The binder covers a patch of a SapC family protein from Sphingomonadaceae where an exposed strand edge runs beside a helix, with loops on the flanks. Every structure and outcome here is computed, and none has been checked by experiment.

Target sequence: MAAPVLLNNIDHRDLRVAIGHHARFGDAINQTRVFPSEFEELQREYAILLRRDEGGVLYATILLGLDPDENLFLTGDRWEARYIPATRARGPFSIGHDATGEPMVFVDPEHPRLTAEGFPVFREHGGNAPLLDHVSAMLQRIYEGVQTERAMYDAWAALDLLTPAVLQLDLDEGRRYNVPDCLTIDTARLAALEAGALGDLHAQDYLRPAFWMASSLGNLRHLIDRKLSRDAHG

Starting nanobody (VHH): ELQLVESGGGLVQAGGSLTVSCAASGFTFSRYPMHWSRQAPGKERELVATISRGGSTKYADTVKGRFTISRDNAKNTLYLQMNSLKPEDTAMYYCARSDSKKILVMYWGQGTQVTVSG

The predicted pose of the binder on its target:
Amino acid sequence: MAAPVLLNNIDHRDLRVAIGHHARFGDAINQTRVFPSEFEELQREYAILLRRDEGGVLYATILLGLDPDENLFLTGDRWEARYIPATRARGPFSIGHDATGEPMVFVDPEHPRLTAEGFPVFREHGGNAPLLDHVSAMLQRIYEGVQTERAMYDAWAALDLLTPAVLQLDLDEGRRYNVPDCLTIDTARLAALEAGALGDLHAQDYLRPAFWMASSLGNLRHLIDRKLSRDAHG
Amino acid sequence: ELQLVESGGGLVQAGGSLTVSCAASGFTFSRYPMHWSRQAPGKERELVATISRGGSTKYADTVKGRFTISRDNAKNTLYLQMNSLKPEDTAMYYCARSDSKKILVMYWGQGTQVTVSG
């Protein structure tokens, strides 16, 4: 297990990265952390939920499967969705800080996506290859989201907008899944907010993501449908 | 073709001074943040100084107060003035360009060797 290292065109000139999604790349996970900067895309296909970590800090996640190590969006080497969450789309790359404190792109030198059959990271004659541009955009979403998420979730909590999400998912007779310890937006409380509070949320762009999170719960039906379809063919 | 060509490296006594420079071509130099990085034998590459498009500078703690980064946009040239050099400053010094985004993707030149003896 090697620590990530600073990505650069000298040491990683010939680096190539696989672009598919599969268990061998670590994509067989039943949830992943997500960020406010991607809620608009996510809410179209995923259920977005809040949880608290060990220190009581709020974070957002999406459900990808119901069983451990299950990702119901994976088929073969494809992630079957229009949007892939940035924590997965970034591949082997991460954000690190150097000695000057600047955020920079790092790569995990032992990541399974690093393969000679992959796509180049740097162009032969200099500059970034298209893969790296896409990865940089995904890392930018993570960076922006990390900067925003604490304040936004805390603002929601301060307005008493968070409520326990009752996630009891009935698949077929004899199978029921419970997803504990999740929070969502209380739509009745959101609808009852006074104009001043609404204006404050809107000015900070904290209002739209609240609606997106609340609306996203409708996607749980699609997750159940994926599970039932997979079981029928399995 | 994007090129970053460093020069000015050499052997210098501890406590001495040295200026390295970098000639840039193949892009609009004034539009990009520029950096100096270094790699000592057996160590990872590390960023030591950064200068923004507008001339704002940042330094690694290990060189702060001793090193000065500057740029001459008219000559497409980046400089690093190194004073009070120490043996631990011995490294290959690389000129680097990044994009203007908040998360830097670095593109480095081939480097110039600085060796500090004594």

Numbering is sequential along each chain, not by an antibody scheme. The binder's CDR3 loop lies along target strand residues 102–105, while framework residues meet the neighboring loops. Each mutant is compared with the baseline, the best design so far.

The first edit is I103F, in CDR3, where the isoleucine rests against target I95, P103, M104 and Y143. Predicted affinity falls. The mutant cannot be placed reliably on the target, perhaps because the aromatic ring is too bulky between strand and helix.

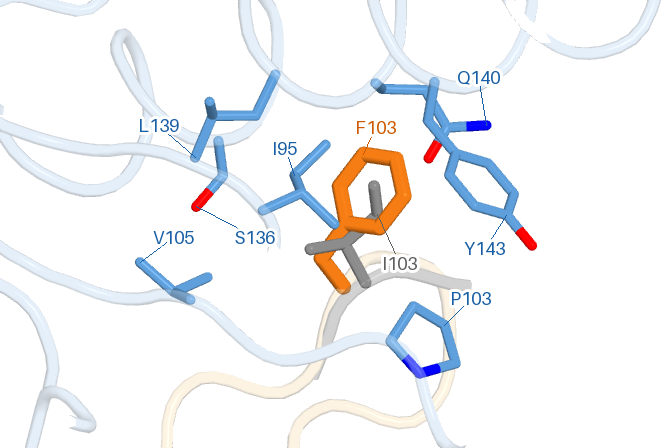
Close-up of I103F, with the old side chain gray, the new one orange, and target residues including I95, L139 and Y143 blue. Throughout, dashed lines are the polar contacts of just the one model drawn; the description keeps to bonds found in a majority of the models.

L104E and Y107F come together. Binder L104 touches target E102 and hydrogen-bonds backbone to backbone with target P103 and V105, while binder Y107 lies on target N9, G126 and G127. The pair is disfavored by the calculation, and no dependable complex emerges. The glutamate might repel target E102, but neither edit is isolated.

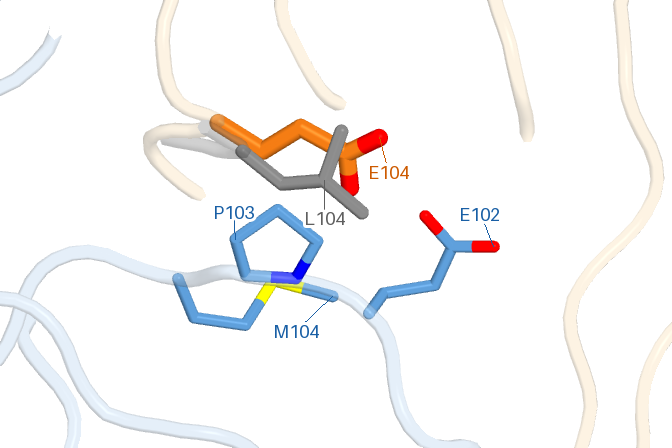
L104E beside target E102, P103 and M104.

K102Q replaces a CDR3 lysine that leans on target Y143. Predicted affinity is essentially unchanged, so the baseline stands. Glutamine keeps that contact and hydrogen-bonds to target Q140, suggesting that the charge contributes little in this background.

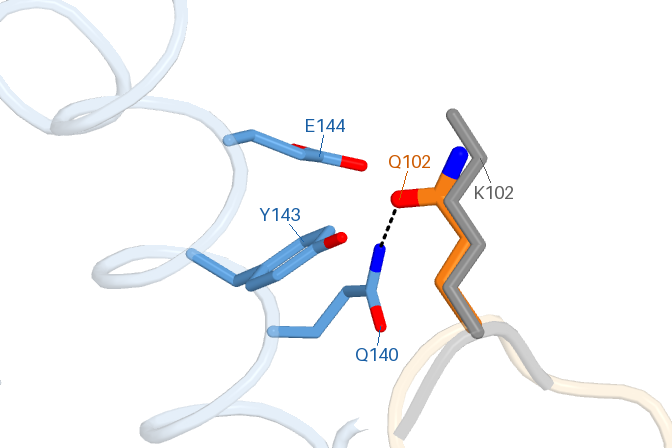
K102Q with target Q140, Y143 and E144.

I103P revisits the isoleucine lying against target I95, P103, M104 and Y143. This mutant is predicted to bind far more tightly and becomes the baseline. Proline trades target Y143 for target V105, L139 and Q140, keeping the other contacts, and binder K102 gains a salt bridge to target E102. The compact ring probably suits the hollow while holding the backbone in a shape that positions its neighbors.

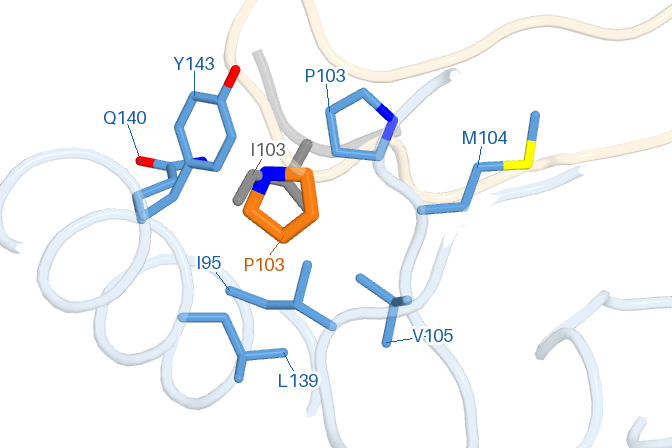
I103P among target I95, P103, V105, L139 and Q140.

D99T and Y107W alter a CDR3 aspartate that hydrogen-bonds to target S136, and the tyrosine that now covers target N9, F122, G126 and G127 and bonds to the G127 backbone. Predicted affinity rises, and both edits carry forward. Those hydrogen bonds disappear: threonine only grazes target N128, and tryptophan covers the same residues as tyrosine. Binder L2 and L47 gain backbone hydrogen bonds to target H125 and D98, respectively. A broader ring may suit the flat glycine surface, though either edit could be responsible.

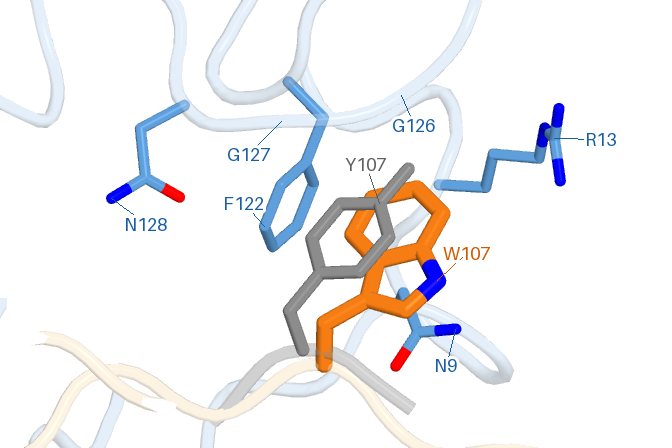
Y107W against target N9, F122, G126 and G127.

The next mutant combines P103M, at the proline between strand and helix, with M106L, at a methionine touching target M104. It is predicted to bind far more weakly. Leucine preserves its predecessor's contact, but binder position 103 loses target M104, V105 and Q140 while gaining Y143. Removing proline is a plausible cause, although the edits are not separated.

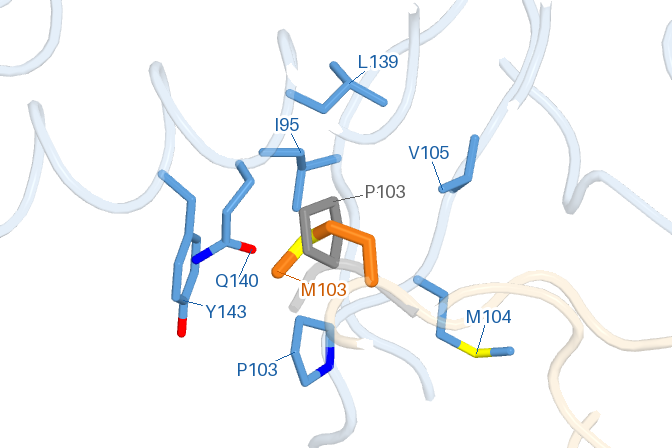
P103M with target I95, P103, L139 and Y143.

R97Y changes an arginine at the base of CDR3 that only brushes target G127 and N128. The calculation favors the edit, and it joins the baseline. Tyrosine touches those residues just as lightly, while binder V105 picks up target S136. The direct contacts do not explain the gain; an effect on loop shape is possible.

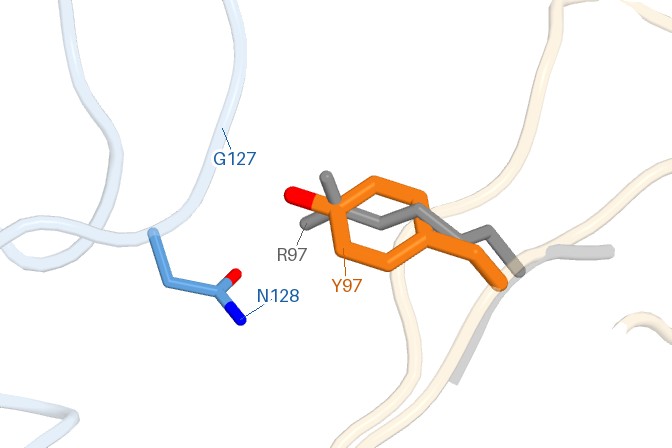
R97Y near target G127 and N128.

P103Y and W107Y replace the proline nestled among target I95, V105 and L139, and the tryptophan over target N9, F122, G126 and G127. Predicted affinity falls steeply, and the binder's placement is too uncertain to assign contacts. Crowding at binder position 103 would agree with the phenylalanine result, but losing tryptophan may also contribute.

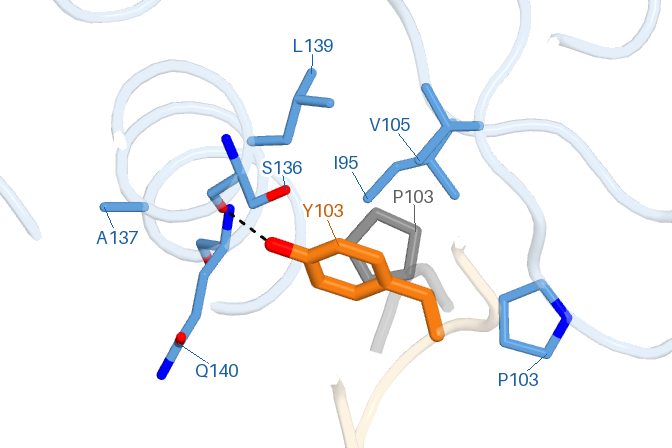
P103Y among target I95, V105, S136, L139 and Q140.

L104I swaps in an isomer of the leucine that touches target E102 and pairs with the target strand. The edit is expected to hurt badly. Isoleucine retains these interactions and adds target M104, yet binder L47 loses target D98 and M104, and binder E1 leaves target H125. Branching next to the backbone may shift how the framework sits.

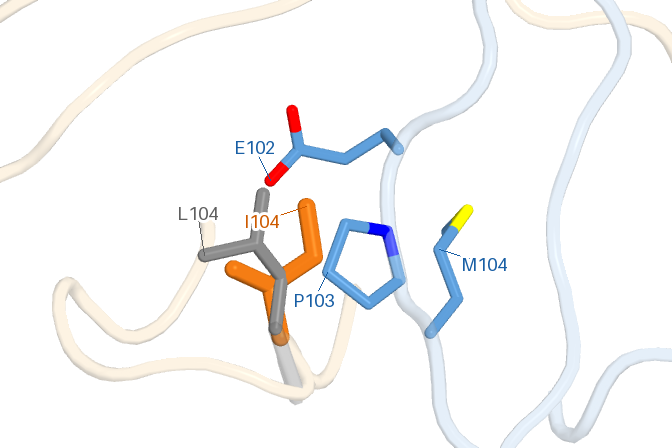
L104I alongside target E102, P103 and M104.

K102I removes a lysine that now forms a salt bridge with target E102 and lies against target P103 and Y143. The mutant is strongly disfavored by the calculation. Isoleucine keeps the packing but cannot pair with the acid, which likely explains the loss. The harmless glutamine edit came in a background where this bridge was absent.

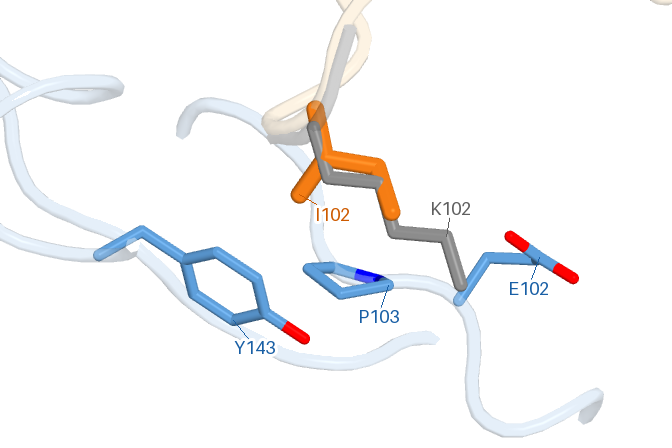
K102I next to target E102, P103 and Y143.

L104I returns with V105D, changing both the strand-pairing leucine and a valine that rests on target L132 and S136. Much weaker binding is predicted. Aspartate hydrogen-bonds to target S136 but loses L132 and sits near the like charge of target D133. That looks unfavorable, but L104I alone is already very costly, so the aspartate's share is unknown.

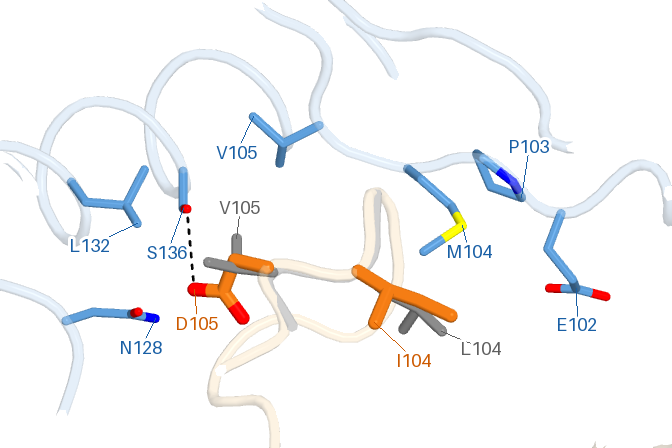
L104I and V105D with target E102, M104, N128, L132 and S136.

Y97V shrinks the tyrosine that skims target G127 and N128. Predicted affinity drops sharply. Valine makes no lasting target contact, binder L2 lets go of target H125 and G126, and binder Y94 loses target I10. Since arginine and tyrosine both fare better, a large side chain here may support the surrounding structure.

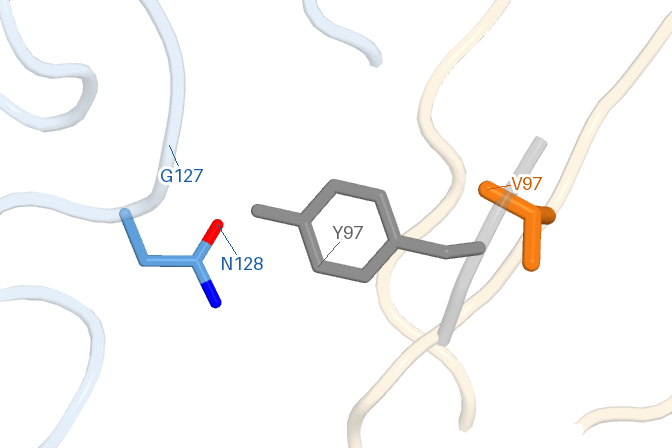
Y97V near target G127 and N128.

P103E puts an acid in place of the proline surrounded by target I95, V105, L139 and their neighbors. This mutant is predicted to bind much more weakly, with no trustworthy bound arrangement. Burying a charge in so nonpolar a site is probably expensive, on top of losing the ring.

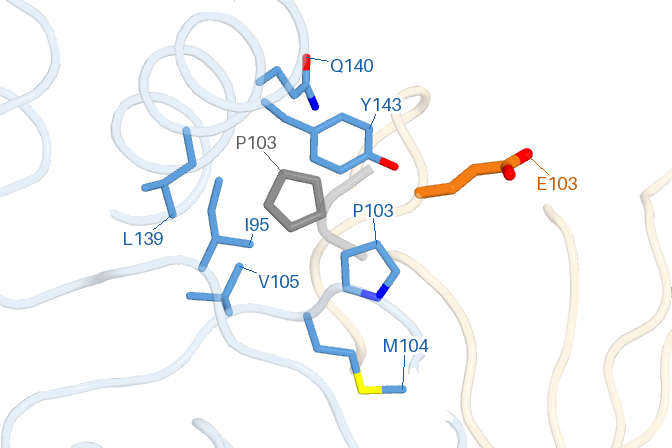
P103E laid onto the baseline's pose, with target I95, V105, L139 and Y143.

P103L tries a nonpolar replacement for the same proline, which spans the target's strand and helix. The calculation heavily disfavors it. Leucine still reaches target I95, P103, L139, Q140 and Y143, but misses target M104 and V105. Hydrophobicity alone seems unable to replace proline's shape and rigidity.

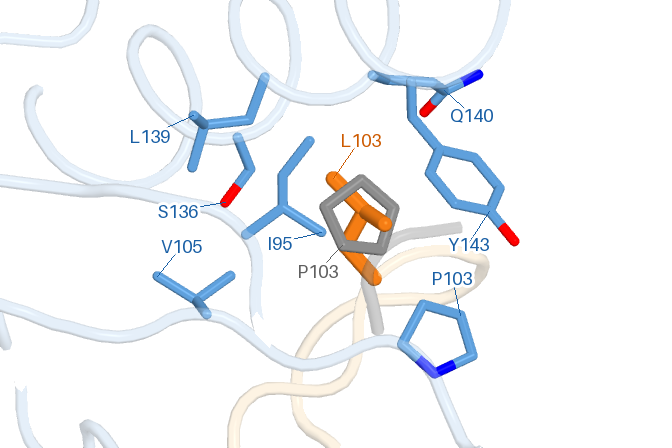
P103L among target I95, P103, L139, Q140 and Y143.

V105I lengthens the binder valine that meets target L132 and S136. The edit is expected to hurt, and the baseline stays. Isoleucine keeps both contacts and adds target V105, so lost packing is not the explanation; the extra carbon may crowd an already snug site.

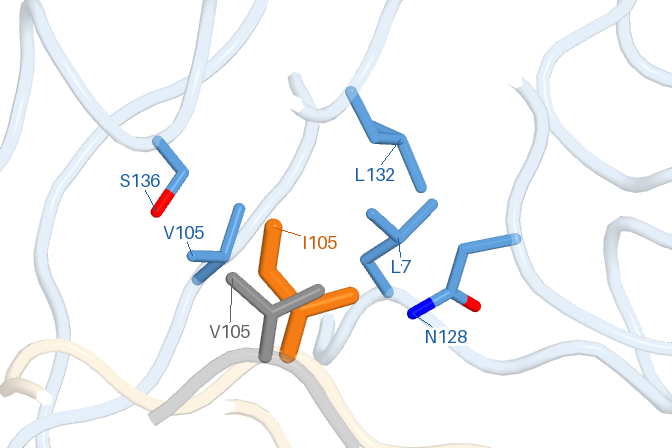
V105I with target V105, L132 and S136.

The best design overall carries R97Y, D99T, I103P and Y107W, and is predicted to bind far more tightly than the start, through a confidently modelled interface.

Its sequence: ELQLVESGGGLVQAGGSLTVSCAASGFTFSRYPMHWSRQAPGKERELVATISRGGSTKYADTVKGRFTISRDNAKNTLYLQMNSLKPEDTAMYYCAYSTSKKPLVMWWGQGTQVTVSG

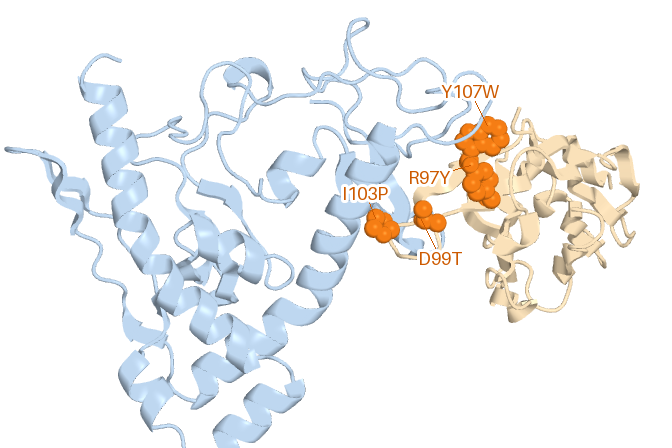
The whole final complex, with the target pale blue, the binder pale orange, and side chains that differ from the start as orange spheres.

The predictions favor a CDR3 that pairs with the target's strand edge through the backbone of binder L104, with proline at binder position 103 filling the hollow between strand and helix. On either side, they prefer a lysine at 102 to meet target E102 and a small valine at 105 against the helix. Binder W107 over the glycine loop is favored in combination with T99, as is a tyrosine at 97 despite its slight contact. Framework residues L2, L47 and W108 complete the modelled interface on the target's loops.

In the binder, the calculations argue against aromatic, flexible or charged replacements at 103, isoleucine at 102, 104 or 105, and valine at 97. Acids at 104 and 105 are also suspect beside the target's own acids, though they appear only alongside other edits.